# Design review: a minibinder against dUTP diphosphatase

The target was dUTP diphosphatase, an enzyme that hydrolyses dUTP and so helps keep uracil out of DNA. Its site combined several loops with neighbouring helical segments, presenting hydrophobic and aromatic side chains among polar and acidic ones.

Target sequence: MEKLNVFYKLEEGAVKPTQGYEDDFAYDLYAAEGRLVPPLTFRSVIVPTNLKTAFDPTKAGMKISLRSGAAVKTPLVISNSPGIVEGTYRGGIGILVRNSFIDNSLVDFVMTVEGKKLPLKDVPNEVLQNAKEFYEKETEMLGYASPSEELQKAIYSSVVPRGTVYIAEQDRIAQASFSPKLPVRFLGRSELPDSVRGENKFGSSGAAAELIAKIVPPEPIDEEARKATVENLKRAVEKSRKRSE

Starting binder, 70 residues: GKKEYIELPWPAEADKAALLIMDALKEGDYTNDEVWEIVREKFEEENIDPDKISKKIFFKIVKIVRKYLQ

Structure prediction before any mutation:
């Protein structure tokens, strides 16, 4: 099997993606900087990997998913899951996260990605500073009344909503996988071919609809090929009926 | 039935508390317990859940605002 060549560049704090076991489908992504992820925000928090990649965009795309450990232990979700990274994208890969927890009473501790409490005062200053800038922009964008910037900075160092997650530098909350690119052509129709599913949403189908889907293939490339295919299927059905006598 | 409260997003909830504390402290020489009751009444008037902030956490914010006002 031919491998996809993925060129990579590590900016400050970045780590080369890793596999847990040999031949794992996905590659762990590492946080280059820490972040606080509180619930009930308008925007997603961006966790930088400071990883940059290049690969043939005609062969594959990269997808970013949450790691199962983070999904089990935290309320984190990836906002655009799966995140799509094109082979032509040359910026740093960012993990877009939200916190799905809804009890946002105020506390003075955060939760690590392992589900442990950590006093807010023990969060590194650079992480707190990033969070303060994020919060100030949230308030400004949404037009809420706020105290002076000096007072905001003091408050944001002392309290957070319950359920706020602290992602530490070098934490692995996400994983990358690569999907082959399938080029497609969209062909408009006023009606679609019949199918066993039809417009059913809840798993029902009739025996006749199922049989029709097996006999009449999806829309052919041209009408002559379609007509020939239908005629061949009709002959096969007739032969089957005669033998069952 | 149930009392429905407006949910303020983060950080608007903490900012609101700080503003109300500051208003109370500028009006009078109140104790922490008096500020606590004043702000809880203001939260109820605005349909904001007064129980979102524990007394312990509230007093941390009061301490910060008092220091700021010095």
């Amino acid at each position: 099997m031919e491998k996809l060549n993925v060129f990579y560049k590590l900016e400050e704090g970045a780590v080369k993606p890793t596999q847990g076991y040999e031949d794992d489908f996905a590659y762990d992504l590492y946080a280059a900087e820490g972040r606080l992820v509180p619930p009930l925000t308008f925007r997603s928090v961006i966790v930088p990997t400071n990883l940059k990649t290049a690969f043939d965009p005609t062969k594959a795309g990269m997808k970013i998913s949450l790691r199962s450990g983070a999904a089990v232990k935290t309320p984190l979700v990836i906002s655009n899951s799966p995140g799509i990274v094109e082979g032509t994208y040359r910026g740093g890969i960012g993990i877009l996260v939200r916190n799905s927890f809804i009890d946002n009473s105020l506390v003075d501790f955060v939760m690590t990605v392992e589900g442990k409490k950590l006093p807010l005062k023990d969060v590194p200053n650079e992480v707190l500073q990033n969070a303060k800038e994020f919060y100030e922009k949230e308030t400004e964008m949404l037009g809420y009344a706020s105290p002076s910037e000096e007072l905001q900075k003091a408050i944001y160092s002392s309290v957070v909503p319950r359920g706020t997650v602290y992602i530490a530098e070098q934490d692995r909350i996400a994983q990358a996988s690569f999907s082959p690119k399938l080029p497609v052509r969209f062909l408009g129709r006023s009606e679609l071919p019949d199918s066993v599913r039809g417009e059913n949403k809840f798993g029902s189908s009739g025996a006749a609809a199922e049989l029709i889907a097996k006999i009449v293939p999806p829309e052919p490339i041209d009408e002559e090929a379609r007509k020939a295919t239908v005629e061949n299927l009709k002959r096969a059905v007739e032969k089957s009926r005669k033998r069952s006598e | 039935g149930k009392k429905e409260y407006i949910e303020l997003p983060w950080p608007a909830e903490a900012d609101k508390a700080a503003l109300l504390i500051m208003d109370a402290l500028k009006e009078g020489d109140y104790t922490n317990d008096e500020v606590w009751e004043i702000v809880r009444e203001k939260f109820e008037e605005e349909n904001i859940d007064p129980d979102k902030i524990s007394k312990k956490i509230f007093f941390k914010i009061v301490k910060i605002v008092r220091k700021y006002l010095q």

Every structure and binding outcome described here was predicted by computation, and none was measured. A script chose the edits and applied them to the current lead, meaning the best binder up to that point.

## Helix 3 and the N-terminal loop and helix

The predicted outcome of I64S was a large loss of binding. In the starting binder, Ile64 on helix 3 lay against the target's Ala154 and Ile155. With serine there, the complex could not be modelled with confidence. A small polar side chain probably left this hydrophobic patch uncovered, and isoleucine was retained.

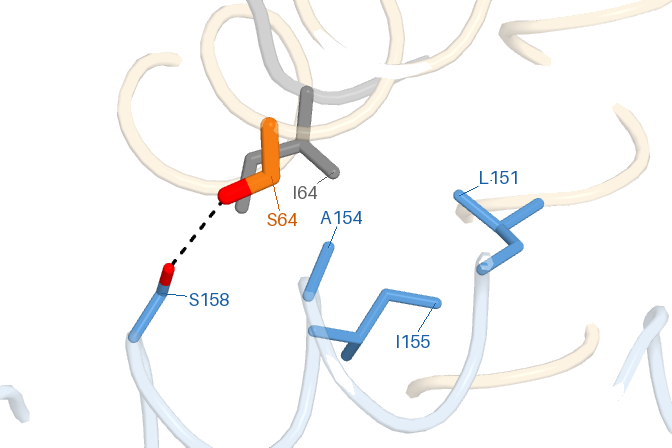
The I64S edit, with the old side chain in gray, the new one in orange, and target residues Leu151, Ala154, Ile155 and Ser158 in blue. Only one of the repeated predictions is pictured each time, with dashes for its possible hydrogen bonds; some don't hold up in repeat predictions, and the text doesn't count them.

Against the target, the P11L variant was predicted to perform on par with the current lead. Pro11, in the binder's loop just before helix 1, touched the target's Tyr135 and Tyr156. Leucine kept these partners and also reached Val159, Val160 and Pro161. Meanwhile, the binder's Trp10 gained the target's Thr41 but lost Leu106, Val159 and Val160. The neighbours appeared to trade surface with little net benefit, and the edit was not kept.

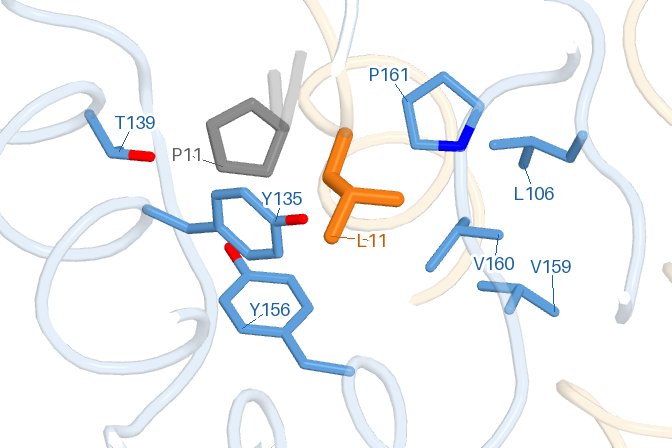
The P11L edit among target residues including Tyr135, Tyr156, Val159, Val160 and Pro161.

When placed in the current lead, L19N seemed unfavorable to predicted binding. Leu19 on the binder's helix 1 had rested on the target loop formed by Ala145, Ser146 and Pro147. The asparagine variant gave no reliable bound arrangement, so its contacts could not be read. An amide was presumably a poor substitute for leucine's nonpolar surface, and the lead was unchanged.

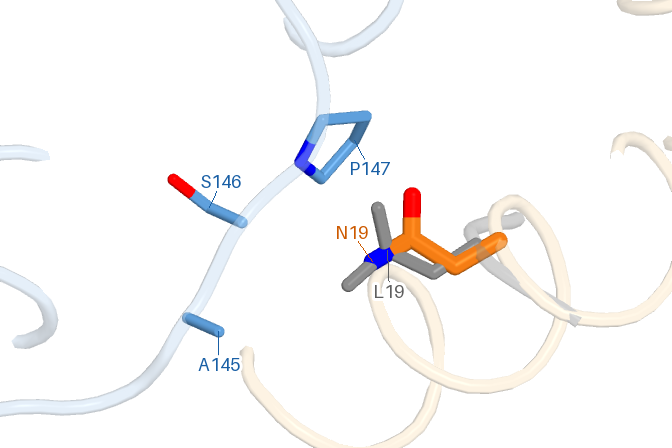
The L19N edit beside target residues Ala145, Ser146 and Pro147.

The computed outcome of W10Y was a large loss of binding. The binder's loop residue Trp10 had nestled among the target's Pro38, Leu106, Tyr135, Tyr156, Val159, Val160 and Pro161, with a main-chain hydrogen bond to the backbone of the target's Leu40. The tyrosine variant could not be placed confidently and was dropped. Its smaller ring and polar tip may have been unable to reproduce the fit of the indole.

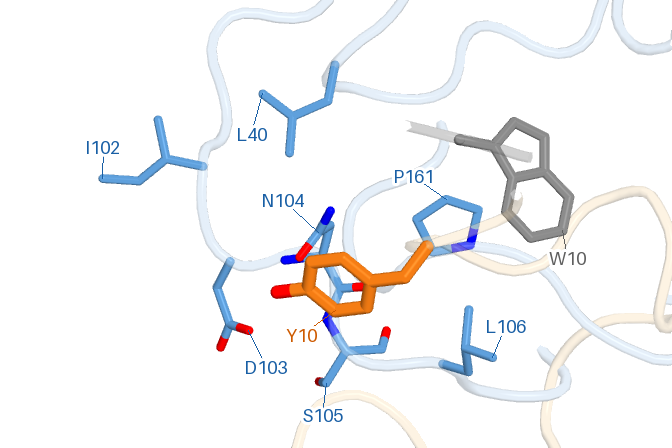
The W10Y variant laid onto the earlier design's pose, with target residues Leu40, Ile102 to Leu106, and Pro161.

The E13Q variant was predicted to perform better than the current lead. Glu13 on the binder's helix 1 had only grazed the target's Asn104 and Leu106, whereas glutamine formed a hydrogen bond to the Asn104 backbone. An amide can donate such a bond, and it also removes a negative charge near a target loop that carries Asp103. Either effect may have helped, and E13Q was carried forward.

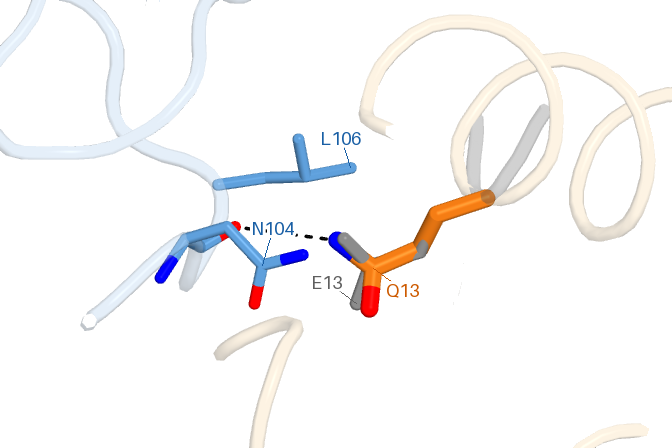
The E13Q edit with target residues Asn104 and Leu106.

## Helix 1 and the contacting loops

Together, A12L and D15R appeared strongly unfavorable to modelled binding. At binder position 12, leucine touched the target's Tyr144 just as alanine had. The binder's Asp15 had hydrogen-bonded to the target's Gln152 and Tyr156. Arginine stayed against the target's Ser146 and Pro147 but bonded to the Ala145 backbone instead, and the binder's Leu19 lost its hold on that same loop. Replacing a short acid with a long base plausibly disturbed this region, although neither edit was tested alone. Both were discarded.

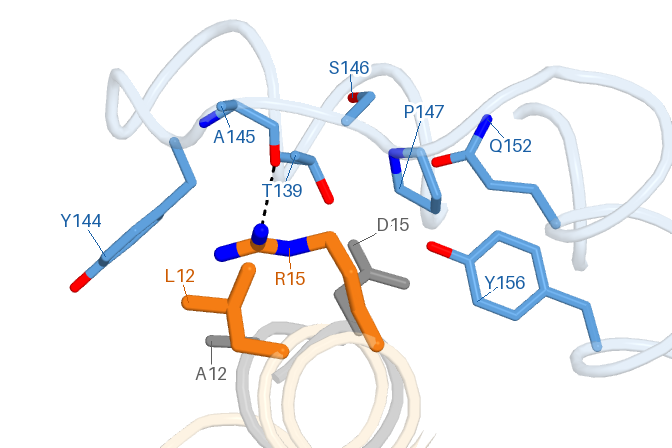
The D15R and A12L edits with target residues Thr139, Tyr144 to Pro147, Gln152 and Tyr156.

The outcome of M22E was no real change in predicted binding. Met22 on the binder's helix 1 had leaned on the target's Leu151, which glutamate scarcely reached. That contact apparently contributed little, and the current lead kept methionine.

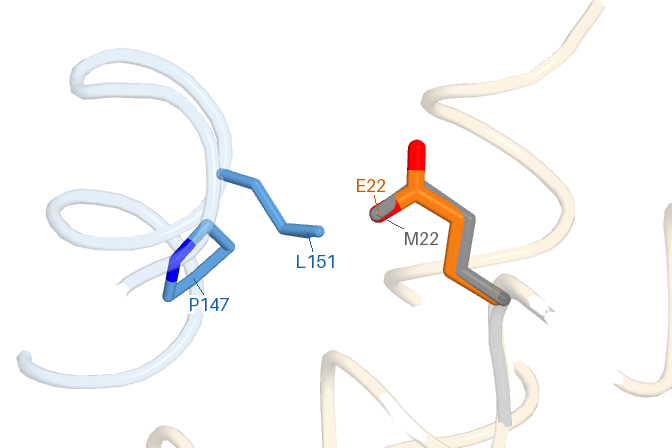
The M22E edit near target residues Pro147 and Leu151.

The variant combining P11Y and K52Y performed worse than the current lead in the predictions. The binder's Pro11, which in this lead touched the target's Tyr135 and Thr139, gave way to a tyrosine that hydrogen-bonded to the target's Glu138 and met Thr139, Tyr144 and Tyr156. In another binder loop, Lys52 had made a salt bridge to the target's Asp103, a hydrogen bond to Asn104, a contact with Ser105 and a backbone pairing with Leu106. Tyrosine merely brushed that target loop. Losing this polar network may have outweighed the new contacts at position 11, but the effects could not be separated, and neither edit was kept.

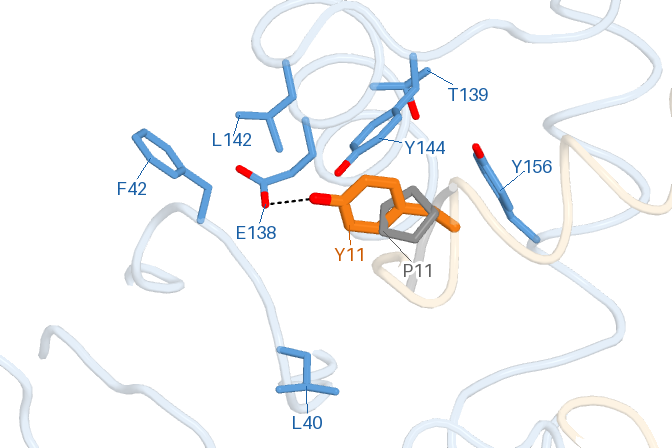
The P11Y edit among target residues including Glu138, Thr139, Tyr144 and Tyr156.

In the current lead, A14L seemed unfavorable to computed binding. Ala14 on the binder's helix 1 had made only glancing contact with the target's Leu106 and Ile155. Leucine pressed against these as well as Tyr135, Tyr156 and Val159, while the binder's Ala18 came away from the target's Ile155. The added bulk may have wedged the helix outward, which would explain why more contact brought no benefit. Alanine stayed.

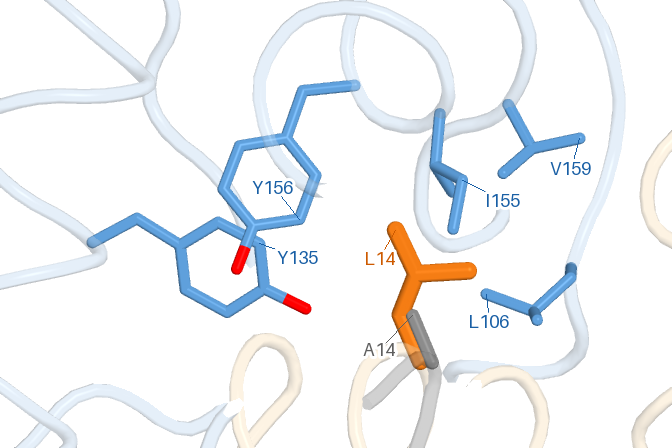
The A14L edit with target residues Leu106, Tyr135, Ile155, Tyr156 and Val159.

The predicted outcome of W10V was a loss of binding. In this lead, the binder's Trp10 spanned the target's Pro38, Tyr135, Tyr156, Val160 and Pro161, of which valine reached only Tyr135 and Pro161. A new contact between the binder's Asp15 and the target's Gln152 did not make up the difference, and tryptophan was retained. Taken with W10Y, this suggested that the pocket favored tryptophan's particular size and shape over a merely hydrophobic or aromatic side chain.

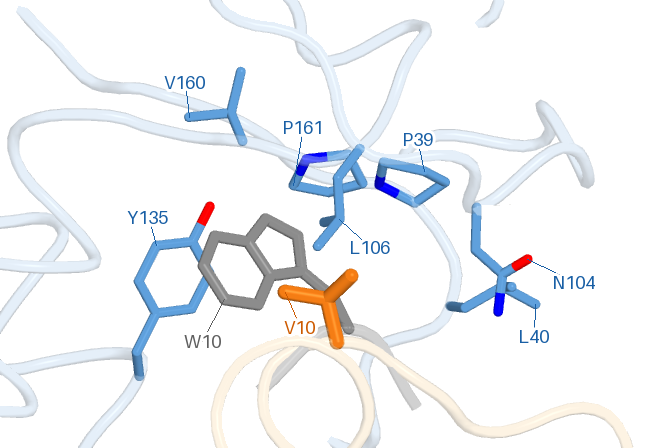
The W10V edit among target residues including Leu40, Leu106, Tyr135, Val160 and Pro161.

## The rim and outlying positions

A variant carrying E7L, K42R and K56S was predicted to outperform the current lead. The binder's loop residue Glu7 had hardly reached the target's Asn104, whereas leucine settled against both Leu40 and Asn104. Binder positions 42 (helix 2) and 56 (helix 3) had no consistent target contact before or after. Elsewhere, the binder's Gln13 gained a hydrogen bond to the target's Asn104, its Lys52 packed against that residue, and its Asp15 bonded to the target's Ser146. Hydrophobic packing at position 7 was the most direct explanation, though no variant isolated it. All three edits were carried forward.

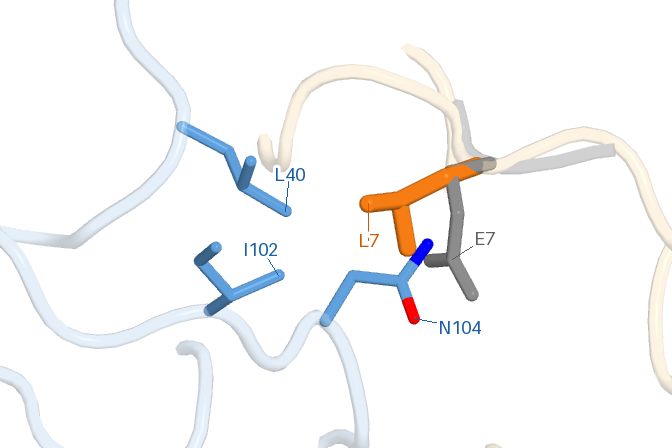
The E7L edit with target residues Leu40, Ile102 and Asn104.

Placed together in the current lead, E4K and M22E seemed favorable to predicted binding. Binder loop position 4 made no lasting contact as either residue. At position 22, glutamate again gave up most of methionine's contact with the target's Leu151, and the binder's Trp10 lost touch with the target's Tyr156. These contacts did not explain the gain. M22E alone had been neutral, which hinted at a role for E4K, but that comparison used an earlier lead. Both edits were kept.

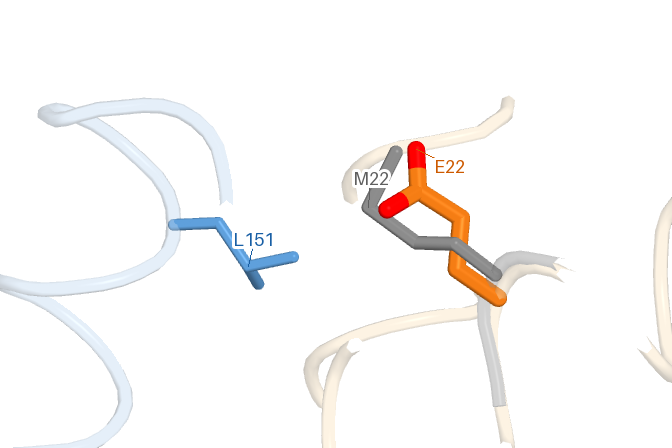
The M22E edit beside target residue Leu151.

The computed outcome of N47L was a gain in binding. Neither asparagine nor leucine at this binder loop position engaged the target consistently. The binder's Trp10 picked up the target's Thr41 and its Gln13 packed against the target's Asn104, while its Asp15 lost the hydrogen bond to the target's Ser146. The effect may have been indirect, as the contacts offered no clear cause. The edit joined the lead.

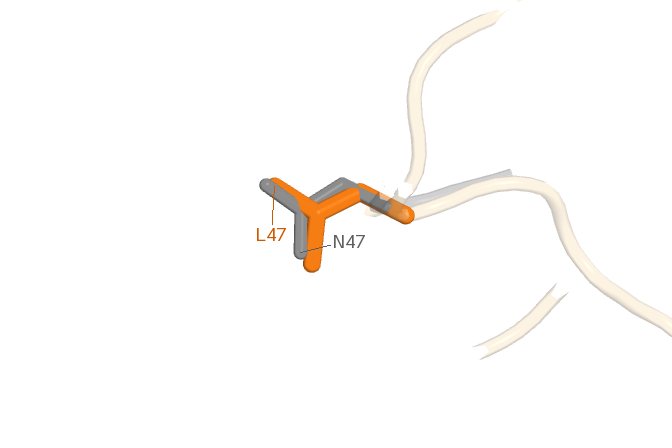
The N47L edit, with no target residue close enough to be drawn.

## The target-facing sides of helices 1 and 3

The variant with Q13Y and Y68H was predicted to perform far worse than the current lead. The binder's Gln13 had touched the target's Asn104 and Leu106, and tyrosine kept only Leu106. On the binder's helix 3, histidine preserved Tyr68's hydrogen bond to the target's Ser148 and its contacts with Glu150 and Leu151, but no longer packed against Ser148. The binder's N-terminal loop also changed partners: its Leu7 left the target's Asn104, and its Trp10 lost the target's Thr41 and the backbone bond to Leu40. New contacts with the target's Thr139, Ser146 and Tyr156 did not compensate. A bulky ring at position 13 may have unsettled the loop, though Y68H could not be excluded, and both edits were dropped.

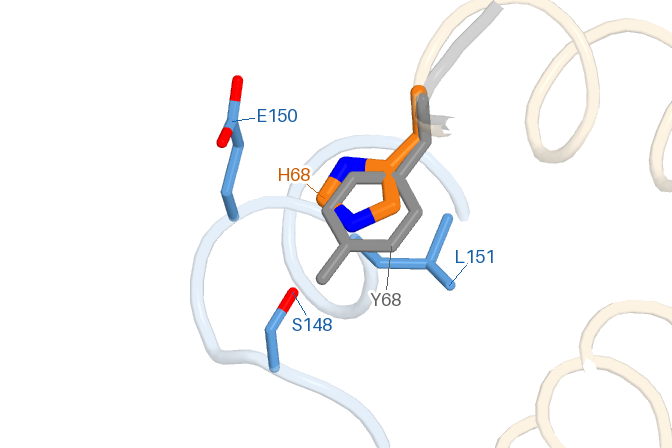
The Y68H edit with target residues Ser148, Glu150 and Leu151.

In the current lead, L19A appeared strongly unfavorable to modelled binding. Alanine maintained none of leucine's contacts with the target's Ala145, Ser146 and Pro147. The binder's Trp10, Gln13 and Ala14 also lost packing against the target's Thr41, Asn104 and Leu106, respectively. Together with L19N, this suggested that a sizeable nonpolar side chain here helped seat all of helix 1. Leucine remained.

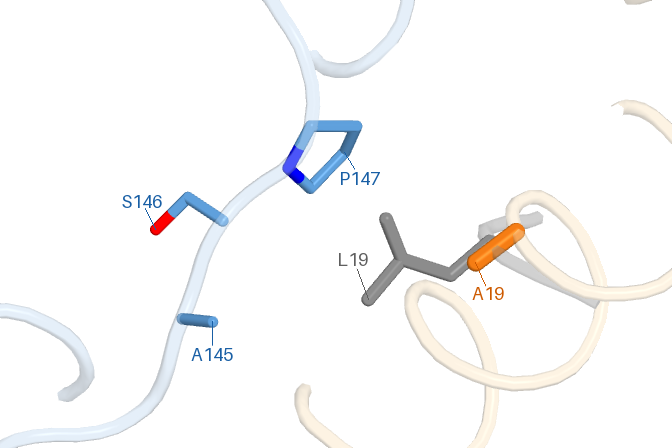
The L19A edit beside target residues Ala145, Ser146 and Pro147.

The predicted outcome of Q13E, a return to the starting residue, was a loss of binding. Like glutamine, glutamate lay against the target's Asn104 and Leu106, and it even hydrogen-bonded to Asn104. However, the binder's Ala14, Ala18 and Lys52 lost packing against the target's Leu106, Ile155 and Asn104, respectively. Glutamine had now been preferred in two backgrounds, so its neutrality probably mattered more than simply having a hydrogen bond. It was retained.

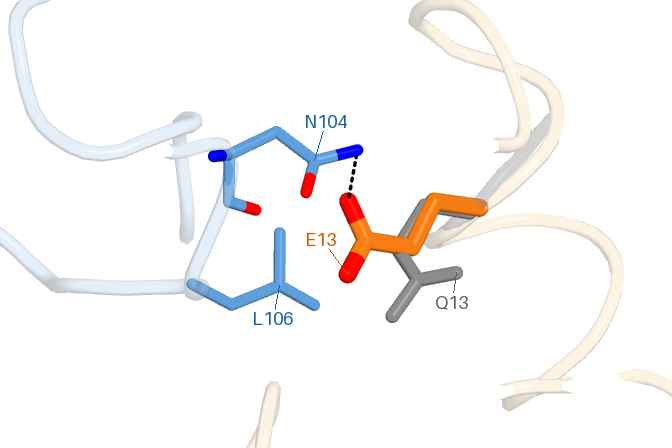
The Q13E edit with target residues Asn104 and Leu106.

## The interface as a whole

The best design was the lead established by N47L, which carried E4K, E7L, E13Q, M22E, K42R, N47L and K56S. It was predicted to bind far better than the starting binder, and its interface was modelled with confidence.

Final sequence: GKKKYILLPWPAQADKAALLIEDALKEGDYTNDEVWEIVRERFEEELIDPDKISKSIFFKIVKIVRKYLQ

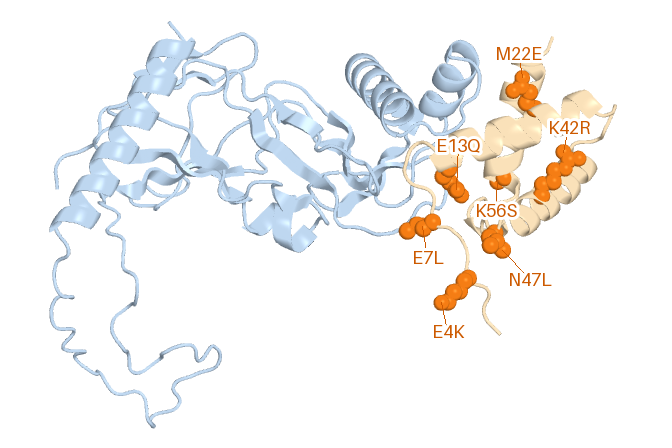
The whole final complex, with the target in pale blue, the binder in pale orange, and side chains that differ from the start as orange spheres.

The predictions favored a binder with hydrophobic anchors at three positions: tryptophan at 10 for the target's pocket around Pro38, Tyr135 and Pro161, leucine at 19 for its Ala145 to Pro147 loop, and isoleucine at 64 for its Ala154 and Ile155. Near the target's Asn104, they preferred neutral glutamine at binder position 13, and leucine at 7 was part of a favorable combination. The binder's Asp15 and Lys52 supplied polar networks that looked worth preserving, although the evidence came only from paired edits.

The predictions disfavored smaller or more polar replacements for the anchors, leucine's bulk at binder position 14, and a negative charge at 13. They tolerated leucine at 11 and glutamate at 22, and favored leucine at 47 despite its lack of steady target contact. Overall, they favored side chains that left the anchors and helix 1 well seated over those that simply touched more of the target.